# Designing a minibinder against a Lancefieldella phage protein

The target is a phage protein from Lancefieldella: MADFTFEVDGTTYELLYAEKRVEMAETAMGNKSIISVFTAQPTLRETKTIFAYGIRESGQSAWVNPTQAIELAGKYLQEHGYAQMIEAVSDSLMKDCGFLFR

The starting binder, our first template: SLMRRLSELEEIIEEAEREGELSEEVVRKLLRRVKEAKRAKSSEELKRIFRAMLEEIEASGQSSRAVEFYIGMLANIV

Modelled complex:
Amino acid sequence: MADFTFEVDGTTYELLYAEKRVEMAETAMGNKSIISVFTAQPTLRETKTIFAYGIRESGQSAWVNPTQAIELAGKYLQEHGYAQMIEAVSDSLMKDCGFLFR
Amino acid sequence: SLMRRLSELEEIIEEAEREGELSEEVVRKLLRRVKEAKRAKSSEELKRIFRAMLEEIEASGQSSRAVEFYIGMLANIV
């Protein structure tokens, strides 16, 4: 499965979820299970938070810092909408974190 | 597209059966619901179908995280 990518101001970003990034996102949501949140009805804040913690600039090894990542998630949301954001996160989690679904 | 997503869901459901997570009887019911979803005429009908599928899995006492997650995602985006 190909990585999810998107563009903001000429820069290409991707979603990639390593185990530690998922843990950080869960902490940022107040120690909520990412699987439980997305199986039910995630809030906008939850969705943006999970999206943000997966953001990495294409070609870079480090994830985007939290402040910039939230801004990028907000721009993605404004341009593409909530449903596409949920789809992107869900697909990326299933691709990267198969261990969460076994 | 919705049709592509429903086809992917069928594959995930069938894998859950092969792995022993869902019985043949539950899988048959779920696949029947997917066919119903392919004919659905509105977002509200689709949400009702997807929620019913989750209820059927819960009522069975069985569980598949992948199937449940994917159904939940569909219910959230339609």

All structures and binding effects here are predicted by computation, and none is measured in a laboratory.

## Mutant 1

Problem: In binder helix 4, Arg65 touches target Phe101 and hydrogen-bonds to the target's Leu100 backbone, while binder Met73 rests on target Ser90. What does Arg65Met + Met73Val do?

Solution: Computed binding goes down sharply. No reliable bound arrangement emerges, so contacts cannot tell us which edit is responsible.

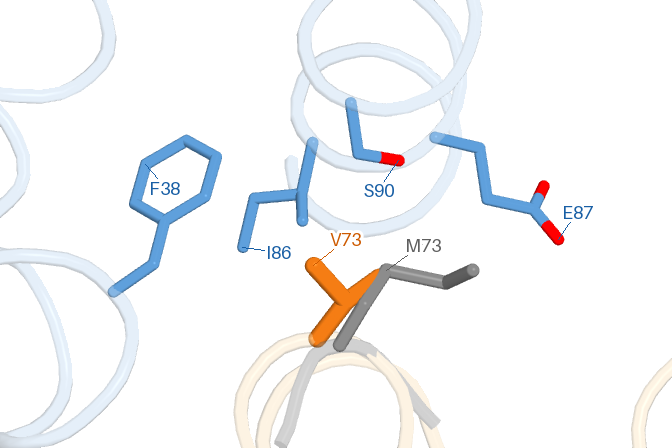
Met73Val near target Glu87 and Ser90, with the old side chain gray, the new one orange and target residues blue. The close-ups each come from a single predicted structure, whose polar contacts are dashed; some don't hold up in repeat predictions, and the text doesn't count them.

## Mutant 2

Problem: Binder Phe69, in helix 4, nestles among target Ile35, Phe38, Ser90, Met94 and Phe101. How does Phe69Tyr fare?

Solution: The modelled interface deteriorates. Tyrosine keeps those neighbours and hydrogen-bonds to the target's Ser90 backbone, but burying a hydroxyl in this largely hydrophobic pocket probably costs more than the bond repays.

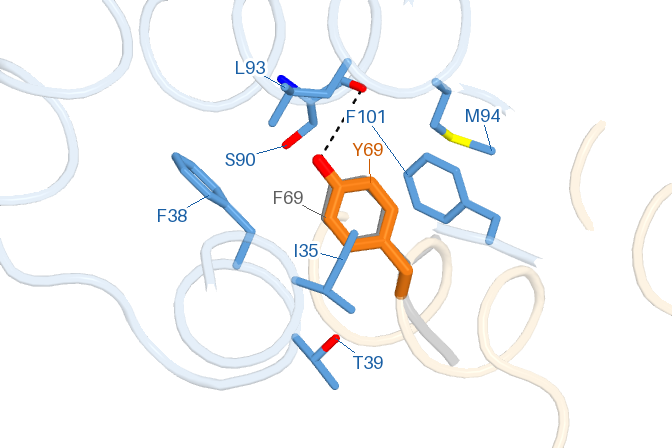
Phe69Tyr among target Ile35, Phe38, Ser90, Met94 and Phe101.

## Mutant 3

Problem: Binder Arg51, in helix 3, grazes target Thr39 and Gln41, and binder Glu68, in helix 4, grazes the same threonine. What follows from Arg51Lys + Glu68Asp?

Solution: The pair is predicted to be neutral, and the template stays. Lys51 has no lasting contact and Asp68 remains marginal, suggesting that the rim tolerates charge-preserving swaps.

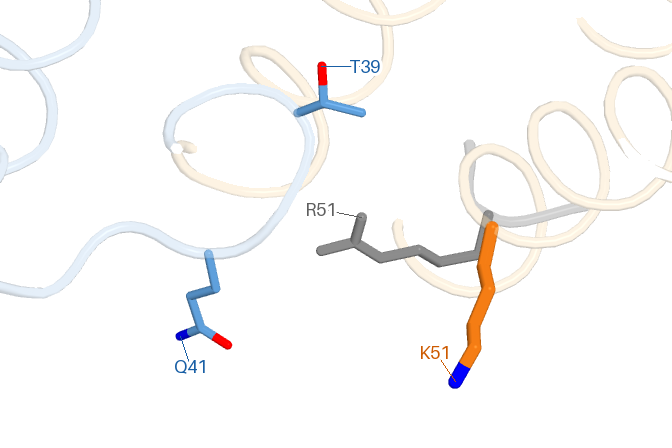
Arg51Lys near target Thr39 and Gln41.

## Mutant 4

Problem: Binder Ala66, in helix 4, only just reaches target Met94 and Phe101. With the marginal Arg51 edited too, what does Arg51Asn + Ala66Arg bring?

Solution: Computed binding holds about level, and neither edit is kept. Asn51 makes no steady contact, while Arg66 leans on target Phe101, perhaps gaining little because its charge suits that nonpolar surface poorly.

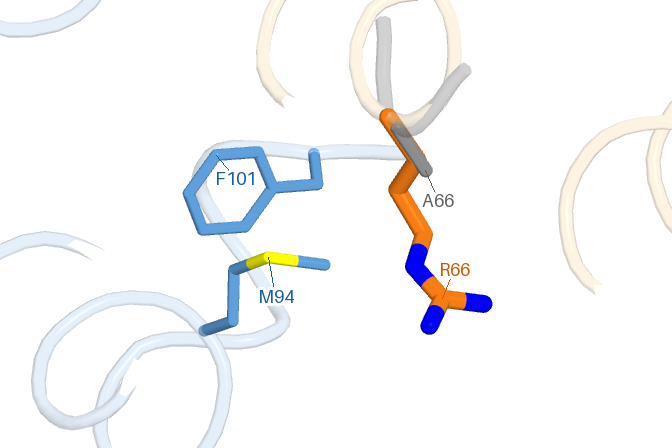
Ala66Arg beside target Met94 and Phe101.

## Mutant 5

Problem: The template still has Ala66 skimming target Met94 and Phe101. What about Ala66Ile?

Solution: The modelled interface improves, and this becomes the template. Ile66 settles against both residues, and binder Met73 now reaches target Met94. The larger hydrophobic side chain probably fills space that alanine leaves empty.

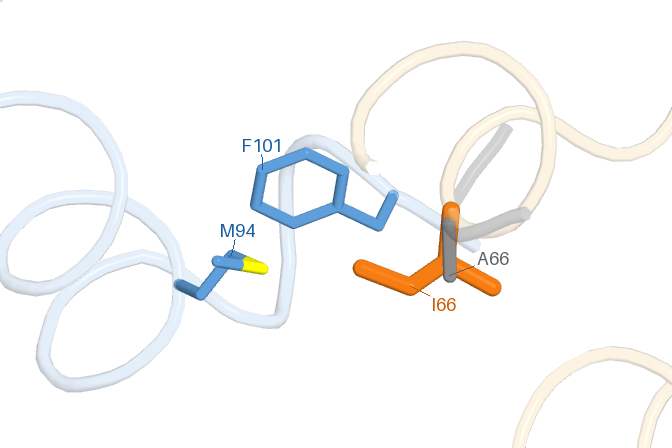
Ala66Ile beside target Met94 and Phe101.

## Mutant 6

Problem: Binder Leu54, in helix 3, brushes target Thr39, and binder Phe69 occupies its hydrophobic pocket. How does Leu54Lys + Phe69Leu compare?

Solution: It is predicted to be strongly deleterious. The binder shifts, and although Lys54 hydrogen-bonds to the target's Thr39 backbone, Leu69 misses target Ser90 and Met94. Leucine may underfill the pocket, though either edit could drive the shift.

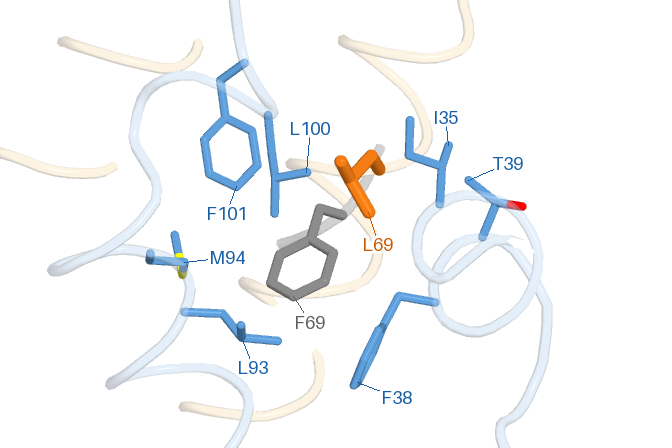
Phe69Leu among target Ile35, Phe38, Met94 and Phe101.

## Mutant 7

Problem: Binder Arg5, in helix 1, lies against target Glu87 and forms salt bridges with it and target Asp91. What happens with Arg5Leu?

Solution: Computed binding goes down steeply. Leucine still touches Glu87, but both bridges vanish, which likely explains the drop. Binder Arg4 pairs with Glu87 instead, while binder Glu8 sits near the like-charged Asp91.

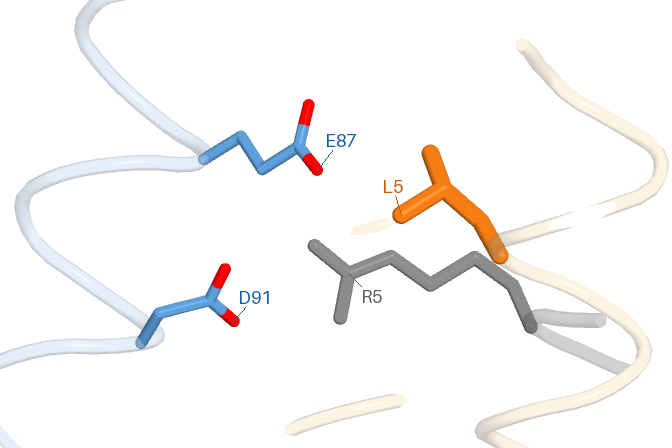
Arg5Leu opposite target Glu87 and Asp91.

## Mutant 8

Problem: Take the same bridging Arg5, together with binder Glu68 at the edge of target Thr39. Where does Arg5Val + Glu68Thr lead?

Solution: The modelled interface deteriorates greatly. Val5 has no stable target contact, and Thr68 stays peripheral. As with leucine, the missing salt bridges are the likely cause.

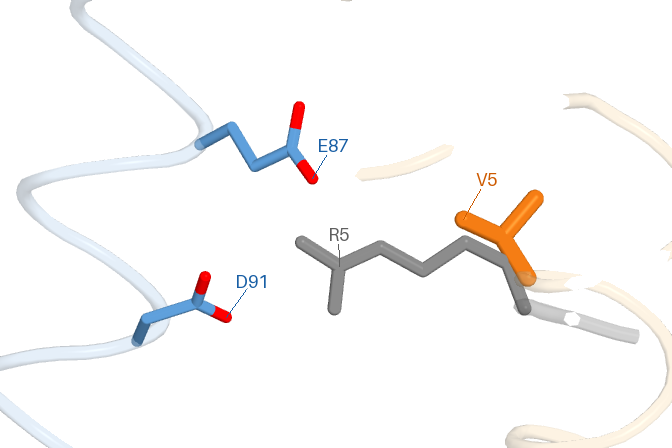
Arg5Val opposite target Glu87 and Asp91.

## Mutant 9

Problem: In binder helix 4, Gly72 hardly meets target Phe38 and Thr39, while its neighbour Met73 contacts target Ser90 and Met94. What do you expect of Gly72His + Met73Tyr?

Solution: The prediction is strongly deleterious, with no dependable placement of the binder. Two adjacent rings may crowd the interface, but there are no contacts to confirm it.

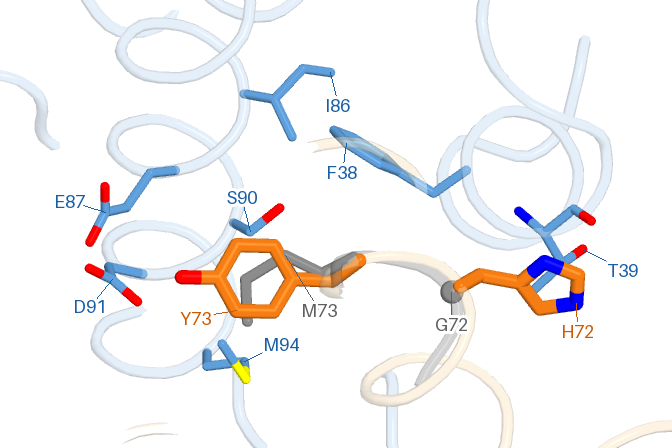
Gly72His + Met73Tyr near target Phe38, Thr39, Ser90 and Met94.

## Mutant 10

Problem: Binder Arg5 bridges target Glu87 and Asp91, and binder Ile66 covers target Met94 and Phe101. What is the effect of Arg5Lys + Ile66Phe?

Solution: Computed binding goes far down. Both new residues keep their predecessors' partners, although binder Met73 loses target Met94. The contacts do not explain so large a fall.

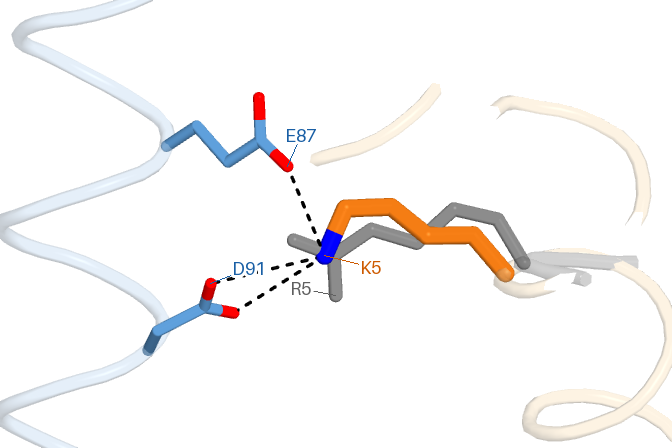
Arg5Lys opposite target Glu87 and Asp91.

## Mutant 11

Problem: Start again from Ile66 on target Met94 and Phe101, with binder Gly72 skimming target Phe38 and Thr39. How does Ile66Phe + Gly72Leu do?

Solution: The modelled interface is about as good as before, and the template stays. Phe66 retains both partners, and Leu72 presses on target Thr39. Perhaps Lys5 causes the previous mutant's fall, or perhaps Leu72 offsets a cost of Phe66 here.

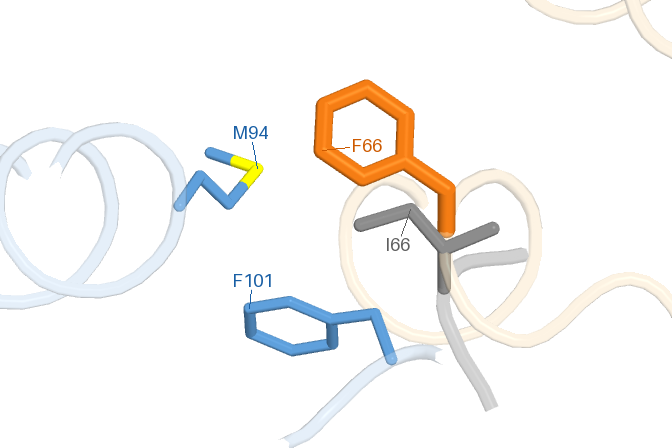
Ile66Phe beside target Met94 and Phe101.

## Mutant 12

Problem: Binder Glu14, in helix 1, has no regular partner on the target. Does the charge reversal Glu14Arg matter?

Solution: It is predicted to be neutral and is not kept. Arginine finds no partner either, presumably being too distant.

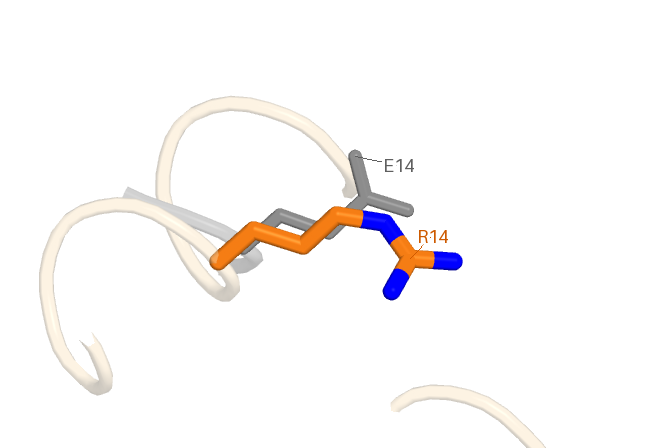
Glu14Arg, with no target residue close enough to draw.

## Mutant 13

Problem: Binder Gly72 still skims target Phe38 and Thr39, and binder Ala75, a turn along helix 4, makes no lasting contact. What does Gly72Leu + Ala75Leu give?

Solution: Computed binding goes up, and both edits enter the template. Leu72 rests on target Thr39, while Leu75 stays uninvolved. Binder Asn76 gains target Gln41 but releases target Ala40 and Ile86, and binder Met73 loses target Met94. Added packing and a steadier helix without glycine may help, but neither edit is tested alone.

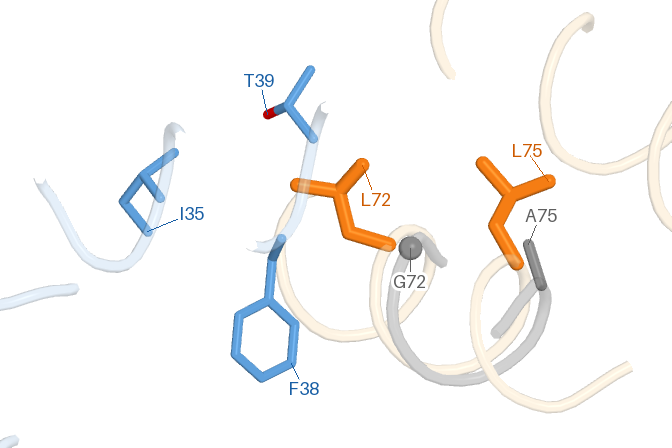
Gly72Leu + Ala75Leu with target Ile35, Phe38 and Thr39.

## Mutant 14

Problem: Binder Phe69 fills its pocket, while binder Asn76 touches target Gln41 and hydrogen-bonds to the target's Phe38 backbone. What comes of Phe69Met + Asn76Ser?

Solution: The modelled interface deteriorates severely, leaving no trustworthy pose. Removing the ring and shortening the polar side chain could each contribute.

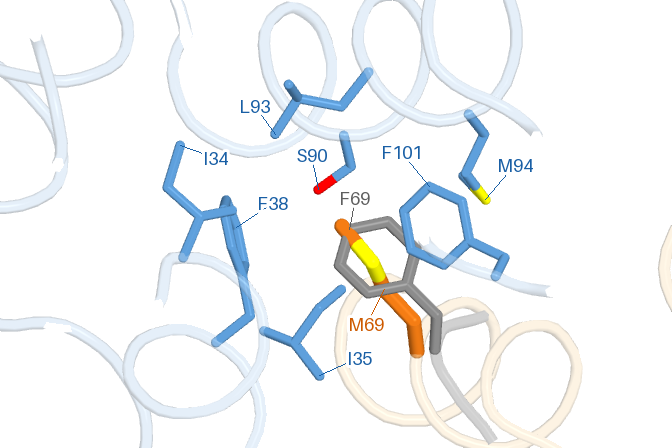
Phe69Met among target Ile35, Phe38, Met94 and Phe101.

## Mutant 15

Problem: Binder Ile66 and Phe69 share target Met94 and Phe101 as partners. How does Ile66Val + Phe69Tyr turn out?

Solution: The pair is predicted to be highly deleterious, and the binder's placement becomes uncertain. Tyrosine is already unfavorable alone, and trimming its neighbour may compound the cost.

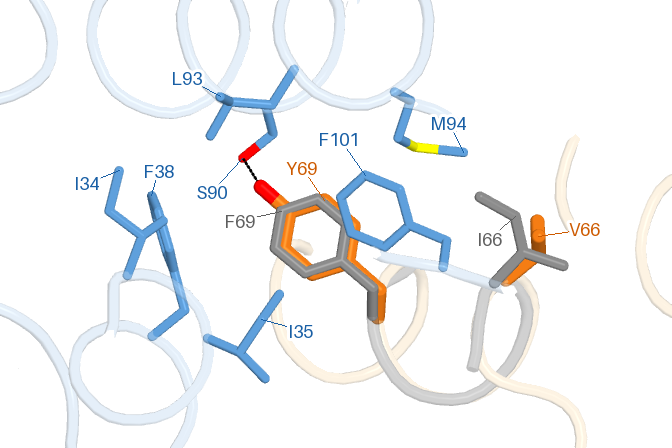
Ile66Val + Phe69Tyr near target Ile35, Phe38, Met94 and Phe101.

## Mutant 16

Problem: Binder Glu25, in helix 2, makes no consistent target contact. What does Glu25Arg change?

Solution: Computed binding is essentially unchanged, and the template stays. Arg25 also lacks a partner, so charge here probably matters little.

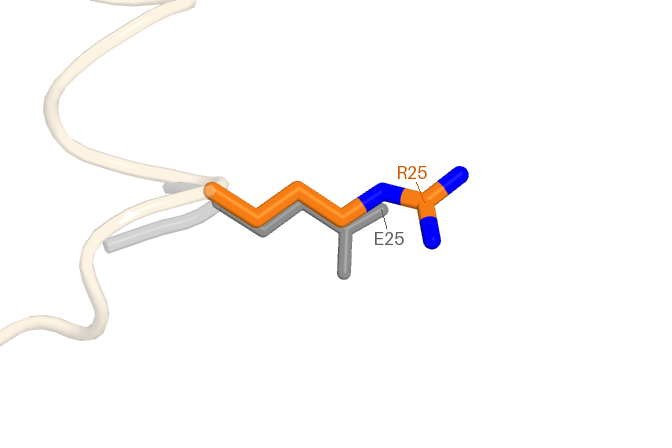
Glu25Arg, with no target residue near enough to show.

## Mutant 17

Problem: Binder Glu19, in helix 1, has no steady partner, while binder Asn76 engages target Gln41 and the target's Phe38 backbone. What about Glu19Arg + Asn76Trp?

Solution: The pair is predicted to be beneficial and becomes the template. Trp76 keeps the hydrogen bond and the Gln41 contact, and adds target Pro42. Arg19 finds no partner, so the broad ring against this target loop is the likelier cause, though no mutant isolates it.

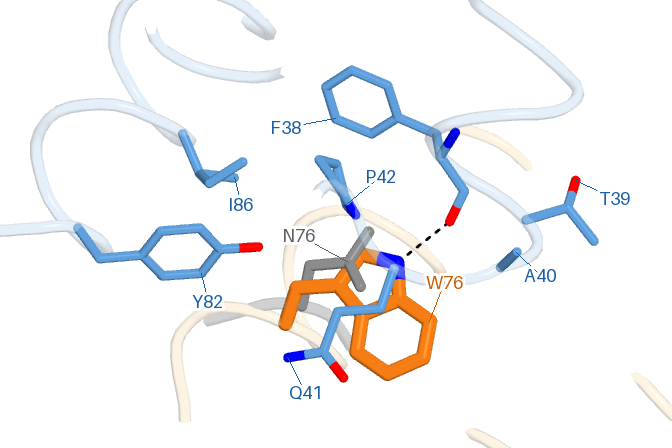
Asn76Trp near target Phe38, Gln41 and Pro42.

## Mutant 18

Problem: In this template, Arg65 rests on target Phe101 and Met73 on target Ser90. What results from Arg65Tyr + Met73Lys?

Solution: Computed binding goes down heavily. Tyr65 adds target Arg102 and Lys73 forms salt bridges with target Glu87 and Asp91, while binder Trp76 loses target Pro42. Lysine may be costly to bury or may compete with binder Arg5, but the tyrosine could also be responsible.

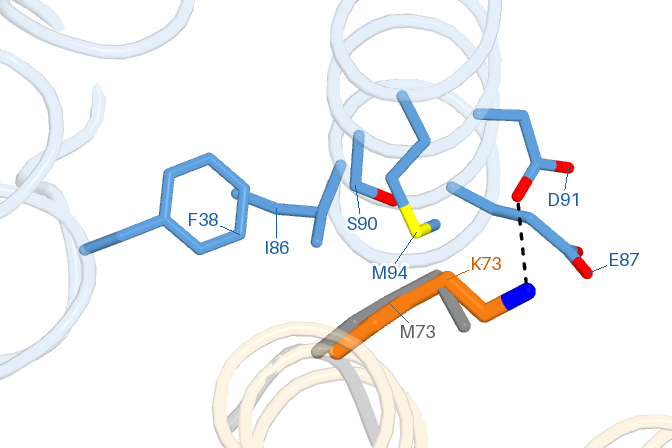
Met73Lys near target Glu87, Ser90 and Asp91.

## What this target wants

The best design carries Glu19Arg + Ala66Ile + Gly72Leu + Ala75Leu + Asn76Trp, and its confidently modelled interface improves greatly on the start.

Its sequence: SLMRRLSELEEIIEEAERRGELSEEVVRKLLRRVKEAKRAKSSEELKRIFRAMLEEIEASGQSSRIVEFYILMLLWIV

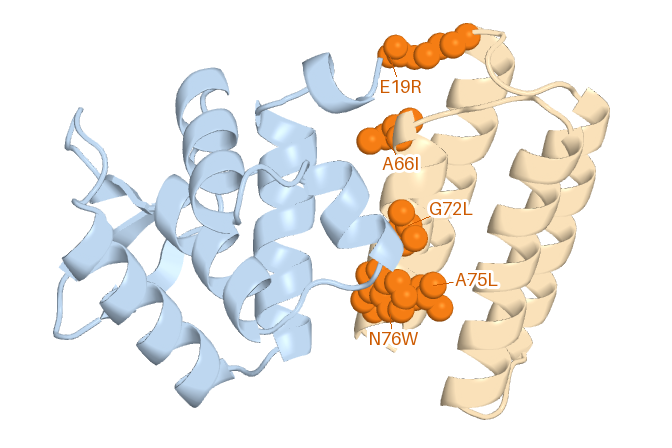
The final complex, with the target pale blue, the binder pale orange and side chains that differ from the start as orange spheres.

The predictions favor a largely hydrophobic face on binder helix 4. Phe69 fills the pocket formed by target Ile35, Phe38, Ser90, Met94 and Phe101, with binder Ile66 beside it. Binder Tyr70 covers target Met94, and binder Ile77 meets target Ala83, Ile86 and Glu87. Bulky Leu72 on target Thr39 and aromatic Trp76 on target Gln41 and Pro42 also appear favored, though each arrives with a second edit. From helix 1, Arg5 supplies the positive charge for target Glu87 and Asp91.

The predictions disfavor a nonpolar residue at binder position 5 and a hydroxyl on the ring at 69. Every mutant replacing binder Arg5, Arg65, Phe69 or Met73 fares worse, although Arg65 and Met73 change only in paired edits. Distant charge reversals alone offer little, and extra polar bonds do not guarantee a gain. What the predictions favor is keeping the phenylalanine and the arginine salt bridges while extending hydrophobic packing along helix 4.